Binding the loops of an SCP-2 sterol transfer family protein

A site built largely from loops asks a binder to cover an irregular surface without leaving polar groups short of partners. The target here, an SCP-2 sterol transfer family protein from Actinomycetes, poses this problem with a mixture of nonpolar side chains, exposed backbone and lysines on the adjoining strands. The binder is an 86-residue minibinder that meets the site with its second and third helices and the long loop between them.

Target sequence: MSTDGSWQLDIESPLGKQSLWVELTEEGEKLIGKARANGQVIDPDIIDGEMVGDVAAWKIKCRKPVPLTMKITVTVNGDTMTGKAKPGMFGTFPVTGRRV

Starting binder sequence: SEKERLIREFRRELRKLKKILAEYGPEADEDEVNEIFKKLFRILAKLKGLEYEPDDENEESESDMYRTFLYMANQLERAIEEVANQ

The predicted pose of the binder on its target:
Amino acid sequence: MSTDGSWQLDIESPLGKQSLWVELTEEGEKLIGKARANGQVIDPDIIDGEMVGDVAAWKIKCRKPVPLTMKITVTVNGDTMTGKAKPGMFGTFPVTGRRV
Amino acid sequence: SEKERLIREFRRELRKLKKILAEYGPEADEDEVNEIFKKLFRILAKLKGLEYEPDDENEESESDMYRTFLYMANQLERAIEEVANQ
């Protein structure tokens, strides 16, 4: 499975760079996995994970410092991911990722 | 300079946001607040040469966004002061 495995994502926002580590498994058109983030307490289980072609999308629920749901949408190309992160209603920011 | 003008605009909008949050607290109009956040992120992204795309799609999972608004306003204030000191 081209998306299966461990990934490090970097989110570029005007407030700074945020790193996200995620373990992903494709189950049909669904994507399940666990994640952790630098400097935030998040629910480890990803939410609403989906694969459509080479596009992977999922959500992460942040609990601390403040509650916020972040949607990740990336195109998977071999060992790289490129796309966008959408924290709550604050807009979208670029994301890049690499298999680790 | 263009940088100085953008910083002044950012600070003006941030003061407006802080006033709304202070006067209305959890009763603040989320649409009005979010329009100001969009302006602040757009300006800060421009100052840093970063991509930003305001987005009308929102999936809110919290019934009370006030704490998140206060936190984000503080983070934006720290970020503009860092830019202003460069």

All structures and effects described here are computed, and none has been confirmed by experiment. Each trial makes one mutation in the parent sequence, meaning the best design so far, and the mutation is carried forward only if it improves on that parent.

Trial 1. N58V, in the binder's long loop, scores about level with the parent sequence. The asparagine rests against target M89, whereas the valine hardly reaches it, and binder E59 gains a contact with target K86. The more hydrophobic side chain brings no closer packing on the methionine, and N58 stays.

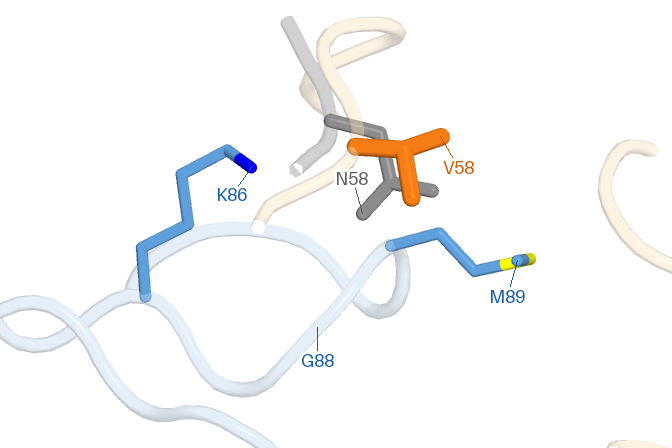
N58V beside target K86, G88 and M89, with the old side chain in gray, the new one in orange and the target's residues in blue. Here and below, any dashes link polar atoms that lie close in one sampled model; the text counts only contacts that most of the models share.

Trial 2. Q75I, on helix 3, has a negative predicted effect. Both side chains lie against target L15, so the local contacts do not explain the decline. Farther away, the salt bridge from binder E62 to target K61 disappears, though its part in the result is uncertain. Glutamine is retained.

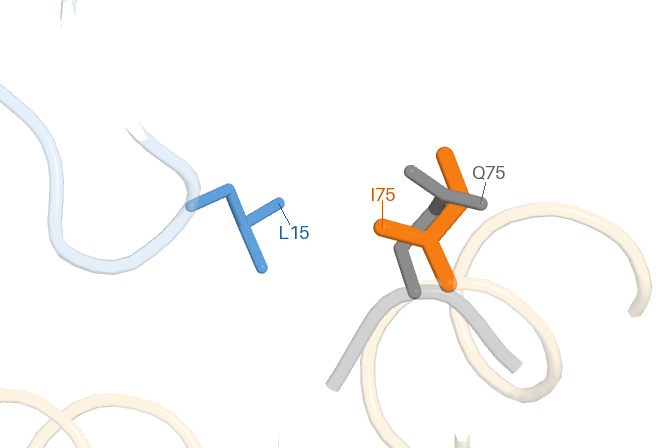
Q75I next to target L15.

Trial 3. The loop mutation E59Q is expected to leave affinity much as it is. Removing the charge ends a salt bridge with target K59, but the glutamine hydrogen-bonds to target K86 and touches G88. Binder E62 also picks up target L68 and the backbone of T69. These gains may offset the lost ion pair, and the parent sequence stands.

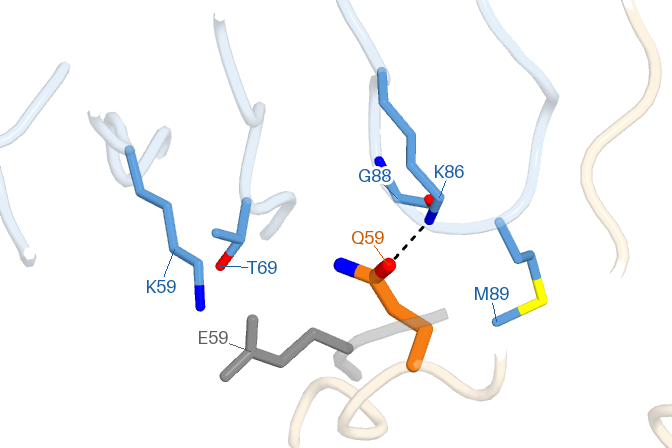
E59Q among target K59, T69, K86, G88 and M89.

Trial 4. For E62D, also in the loop, the predicted effect is neutral. Aspartate, shorter by a methylene group, keeps the salt bridge with target K61 but gives up the packing against target P67, while binder E59 comes to touch target K86. The proline contact appears dispensable here, but shortening offers no advantage, so E62 remains.

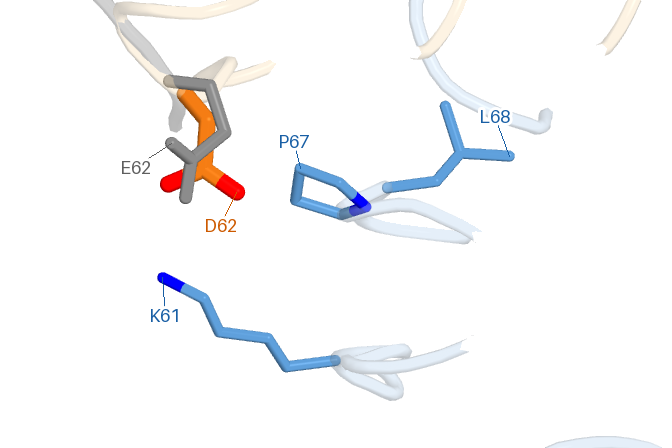
E62D with target K61, P67 and L68.

Trial 5. F41E, on helix 2, scores far below the parent sequence. The phenyl ring sits among target P14, L15, F90 and F93, joining two separate stretches of the target chain in one nonpolar cluster. Glutamate replaces that packing with a hydrogen bond to the backbone of target G91. Binder Y52 and E53 also lose their hydrogen bonds to the target backbone at F90 and T92. New contacts elsewhere probably cannot repay the loss of the ring and the cost of drawing a carboxylate out of water. The mutation is discarded.

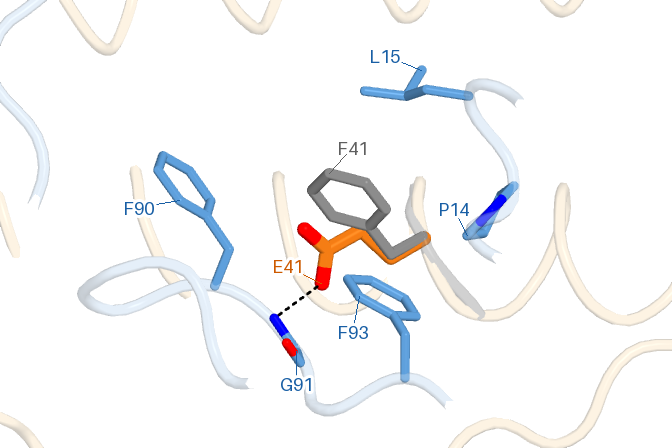
F41E amid target P14, L15, F90, G91 and F93.

Trial 6. F41Y, at the same position, is expected to reduce affinity. Tyrosine preserves the packing on target P14, L15, F90 and F93, so no missing contact accounts for the result. A plausible cause is the added hydroxyl, which needs both room and a polar partner in largely hydrocarbon surroundings. Phenylalanine stays.

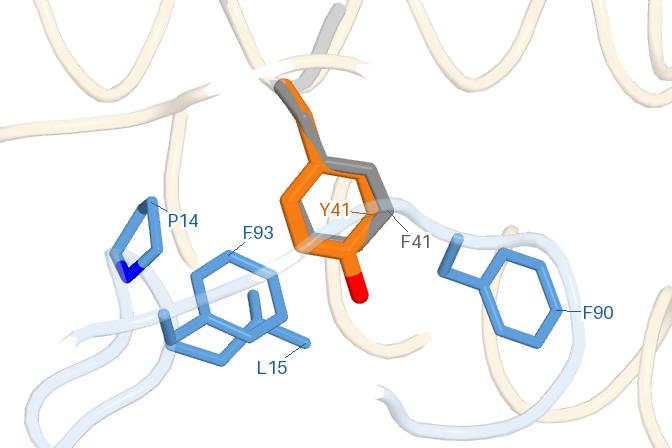
F41Y amid target P14, L15, F90 and F93.

Trial 7. A79E, on helix 3, makes no appreciable difference to the prediction. Alanine only grazes target P14 and L15. The longer glutamate reaches that leucine, as binder M72 now does too. The added contact brings no evident benefit, and the mutation is not adopted.

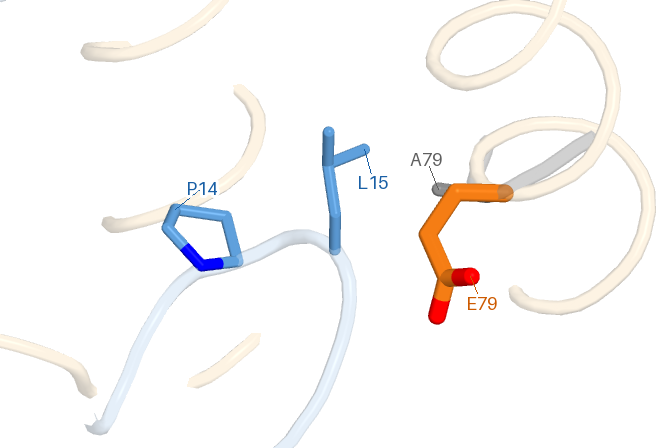
A79E near target P14 and L15.

Trial 8. E57K, a charge reversal in the loop, scores on a par with the parent sequence. The backbone of binder E57 hydrogen-bonds to target K86, while the new lysine makes only glancing contact there. Meanwhile binder E60 forms a salt bridge with target K59, and binder E62 engages target L68 and the backbone of T69. The loop's other acidic residues seem able to compensate. The parent is unchanged.

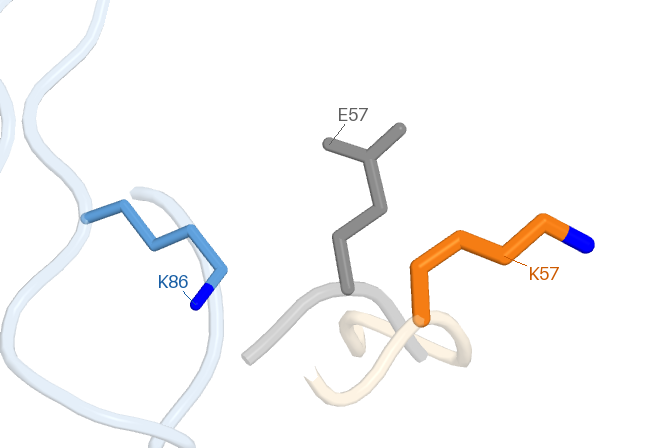
E57K beside target K86.

Trial 9. With E57R, the predicted effect is again neutral. The hydrogen bond to target K86 gives way to a marginal contact, and binder E62 once more bonds to the backbone of target T69. Tolerance of both basic residues suggests that little depends on the charge at binder position 57 in this parent, which keeps its glutamate.

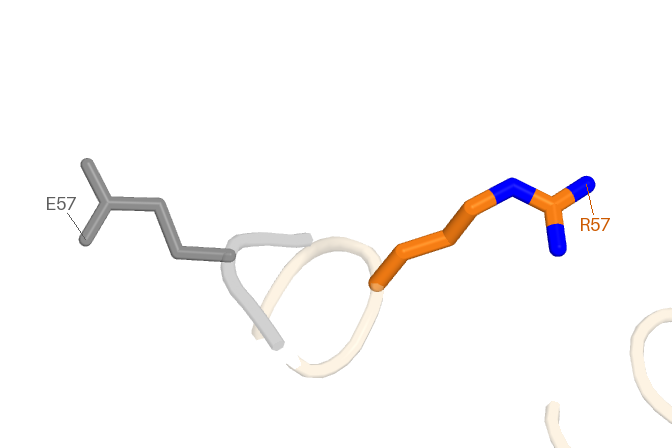
E57R, with the old binder laid onto the new pose and no target residue near enough to be drawn.

Trial 10. L44D, on helix 2, scores below the parent sequence. Aspartate still touches target P14, as leucine does, but the neighboring packing thins: binder F41 loses target L15, and binder K48 no longer lies against target P14. Despite new contacts from the binder's loop, a short, charged side chain appears to be a poor cover for the proline ring. L44 is kept.

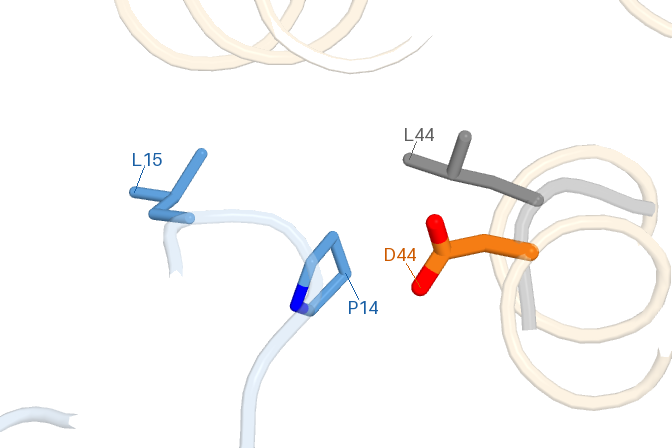
L44D next to target P14 and L15.

Trial 11. The predicted effect of A79I is negative. Like glutamate at this helix 3 position, isoleucine reaches target L15, and binder M72 joins it. This time, however, binder Q75 loses its own contact with that leucine. The branched isoleucine may crowd its neighbor where a flexible glutamate can bend away. Alanine remains.

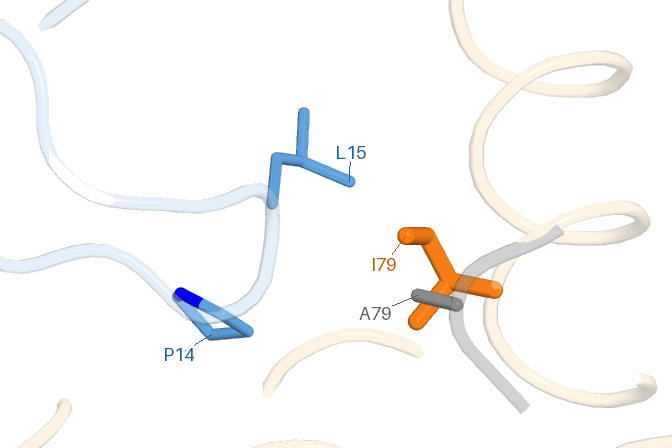
A79I near target P14 and L15.

Trial 12. N34Y, on helix 2, is expected to enhance affinity. Asparagine touches only target M89, whereas the tyrosine spans both M89 and F90. A broad aromatic face suits methionine and phenylalanine, and probably shields more of this nonpolar target loop from water. The binder's loop adjusts as well: D56 replaces D55 against target K86, and binder E62 moves from target P67 to L68 and the backbone of T69. The N34Y variant becomes the parent sequence.

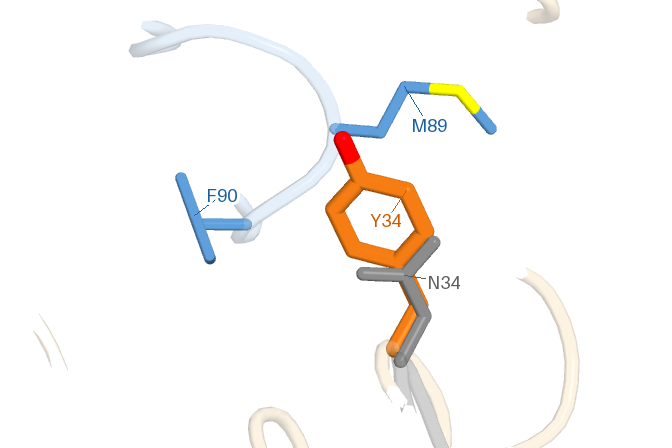
N34Y with target M89 and F90.

Trial 13. A45Y, farther along helix 2, has a strongly negative predicted effect. Alanine scarcely meets target P14, while tyrosine packs against both P14 and F93. At the same time, binder Y52 loses target F93, binder E51 loses target P94, and the main-chain hydrogen bond between binder E53 and target T92 breaks. The large ring seems to make its own contacts by pushing aside the start of the binder's loop. A45 is retained.

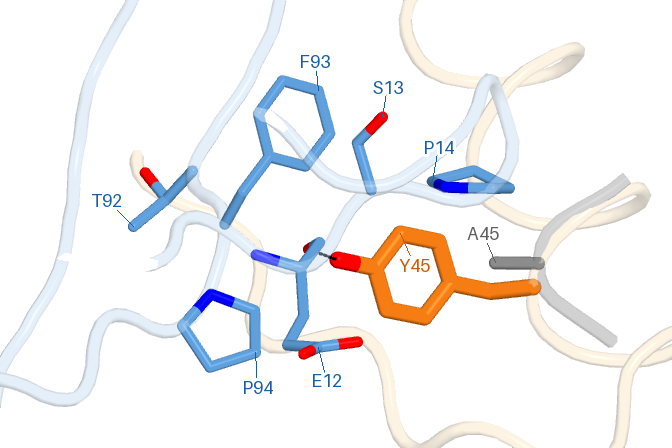
A45Y among target E12, S13, P14, T92, F93 and P94.

Trial 14. D55N, in the loop, scores above the parent sequence. In that parent the aspartate has no lasting contact with the target. Asparagine hydrogen-bonds to the backbone of target G88 and settles against M89 and G91. The two side chains are nearly the same size, but the amide can donate a hydrogen bond to a backbone carbonyl, which is a likely source of the gain. Nearby packing also shifts, with binder E53 gaining target T92 and binder E51 losing target P94. D55N is carried forward with N34Y.

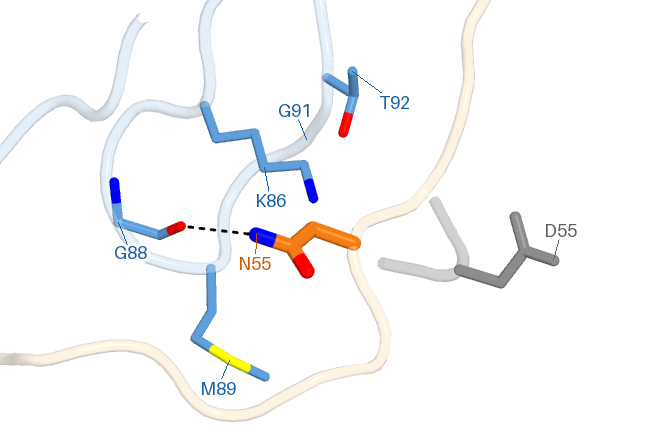
D55N beside target K86, G88, M89, G91 and T92.

Trial 15. F37W, on helix 2, is expected to reduce affinity sharply. Either ring lies against target F90, but with tryptophan present, binder Y34 and F41 both lose their hold on that residue. The larger indole probably disrupts an arrangement in which successive turns of the helix share one target side chain. Fresh contacts with target M89 and K86 do not rescue the variant, and it is set aside.

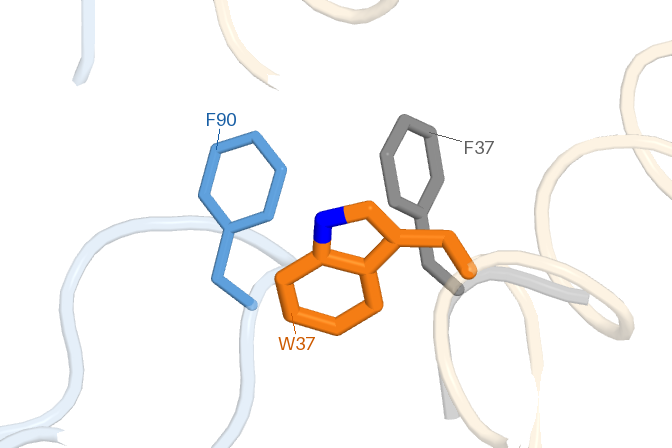
F37W against target F90.

Trial 16. F37Y falls below the parent sequence, though less steeply than F37W. Tyrosine keeps the contact with target F90, and binder F69 gains target M89, but binder Y34 again parts from target F90. Even an added hydroxyl appears enough to disturb the shared packing, so F37 stays.

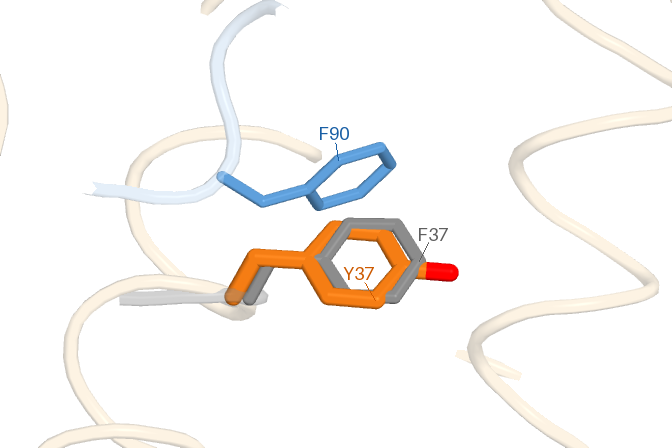
F37Y against target F90.

Trial 17. For the loop mutation S61D, the predicted effect is positive. The serine hydrogen-bonds to target K61 in the starting design but has no stable target partner in the present parent. Aspartate forms a salt bridge with that lysine. Alongside it, binder E59 packs against target K59, and binder E60 meets target L68 and the backbone of T69, although binder M65 leaves target F90. The new ion pair may help to seat the acidic loop on the basic strands. S61D joins the parent sequence.

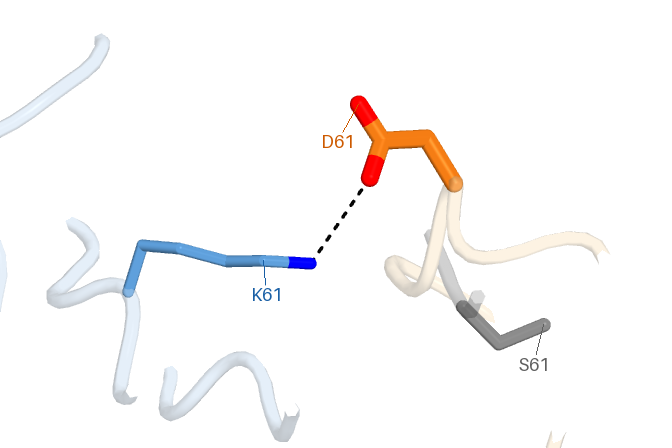
S61D next to target K61.

Trial 18. T68Y, on helix 3, scores far below the parent sequence. Threonine plays a double role, packing on target V66 and F90 while hydrogen-bonding to the backbone of target P67. Tyrosine extends the packing to target L68 and M89 but forfeits the hydrogen bond. The binder's loop also rearranges: its N55 gains contacts, while its Y52 loses target G91 and its P54 loses target T92. The position seems to need a small side chain with its hydroxyl close to the helix, and T68 is kept.

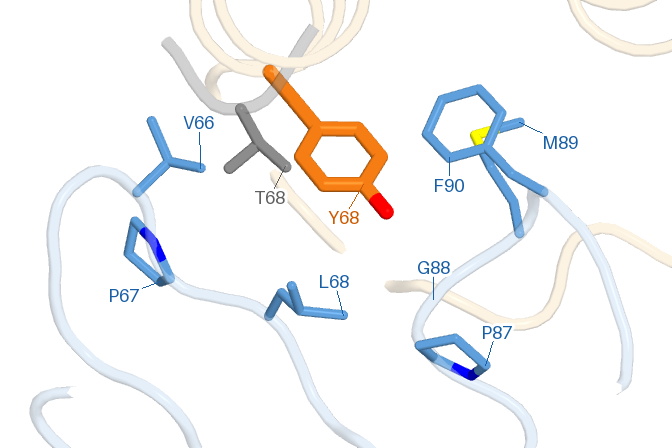
T68Y among target V66, P67, L68, G88, M89 and F90.

The best design of the series carries N34Y, D55N and S61D. It scores far above the starting sequence, and its interface is predicted with confidence.

Final binder sequence: SEKERLIREFRRELRKLKKILAEYGPEADEDEVYEIFKKLFRILAKLKGLEYEPNDENEEDESDMYRTFLYMANQLERAIEEVANQ

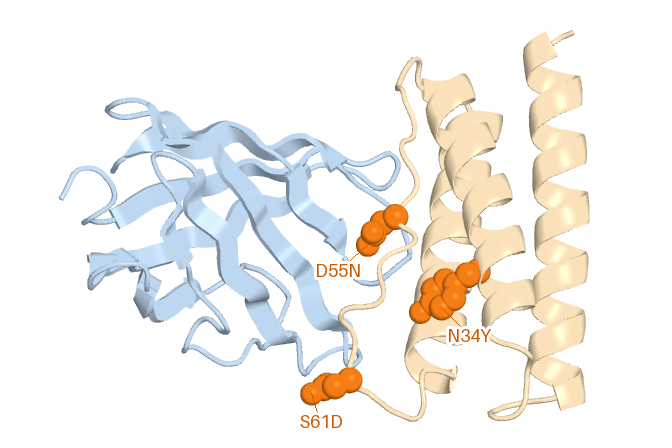
The whole final complex, with the target in pale blue, the binder in pale orange and the side chains of N34Y, D55N and S61D as orange spheres.

The predictions favor a binder that fits closely around the target's nonpolar loops. At the center, they prefer phenylalanine at binder position 41, spanning target P14, L15, F90 and F93, and at binder position 37, against target F90. Binder Y34 extends this cover over target M89 and F90. Around these rings, the preferred binder residues are a nonpolar leucine at 44, a small alanine at 45, glutamine rather than isoleucine at 75, and a threonine at 68 that both packs and hydrogen-bonds.

In the binder's loop, the predictions favor polar groups matched to particular partners: an amide at 55 for the backbone of target G88, a carboxylate at 61 for target K61, and undisturbed bonds from binder Y52 and E53 to the target backbone. Binder positions 57, 58, 59 and 62 tolerate the replacements tried without gaining from them. The changes to avoid are acidic side chains at binder positions 41 and 44, an added hydroxyl at 37 or 41, isoleucine at 79, and above all, along with F41E, much larger side chains at 37, 45 or 68, where the modelled cost appears to fall on contacts that the interface already has.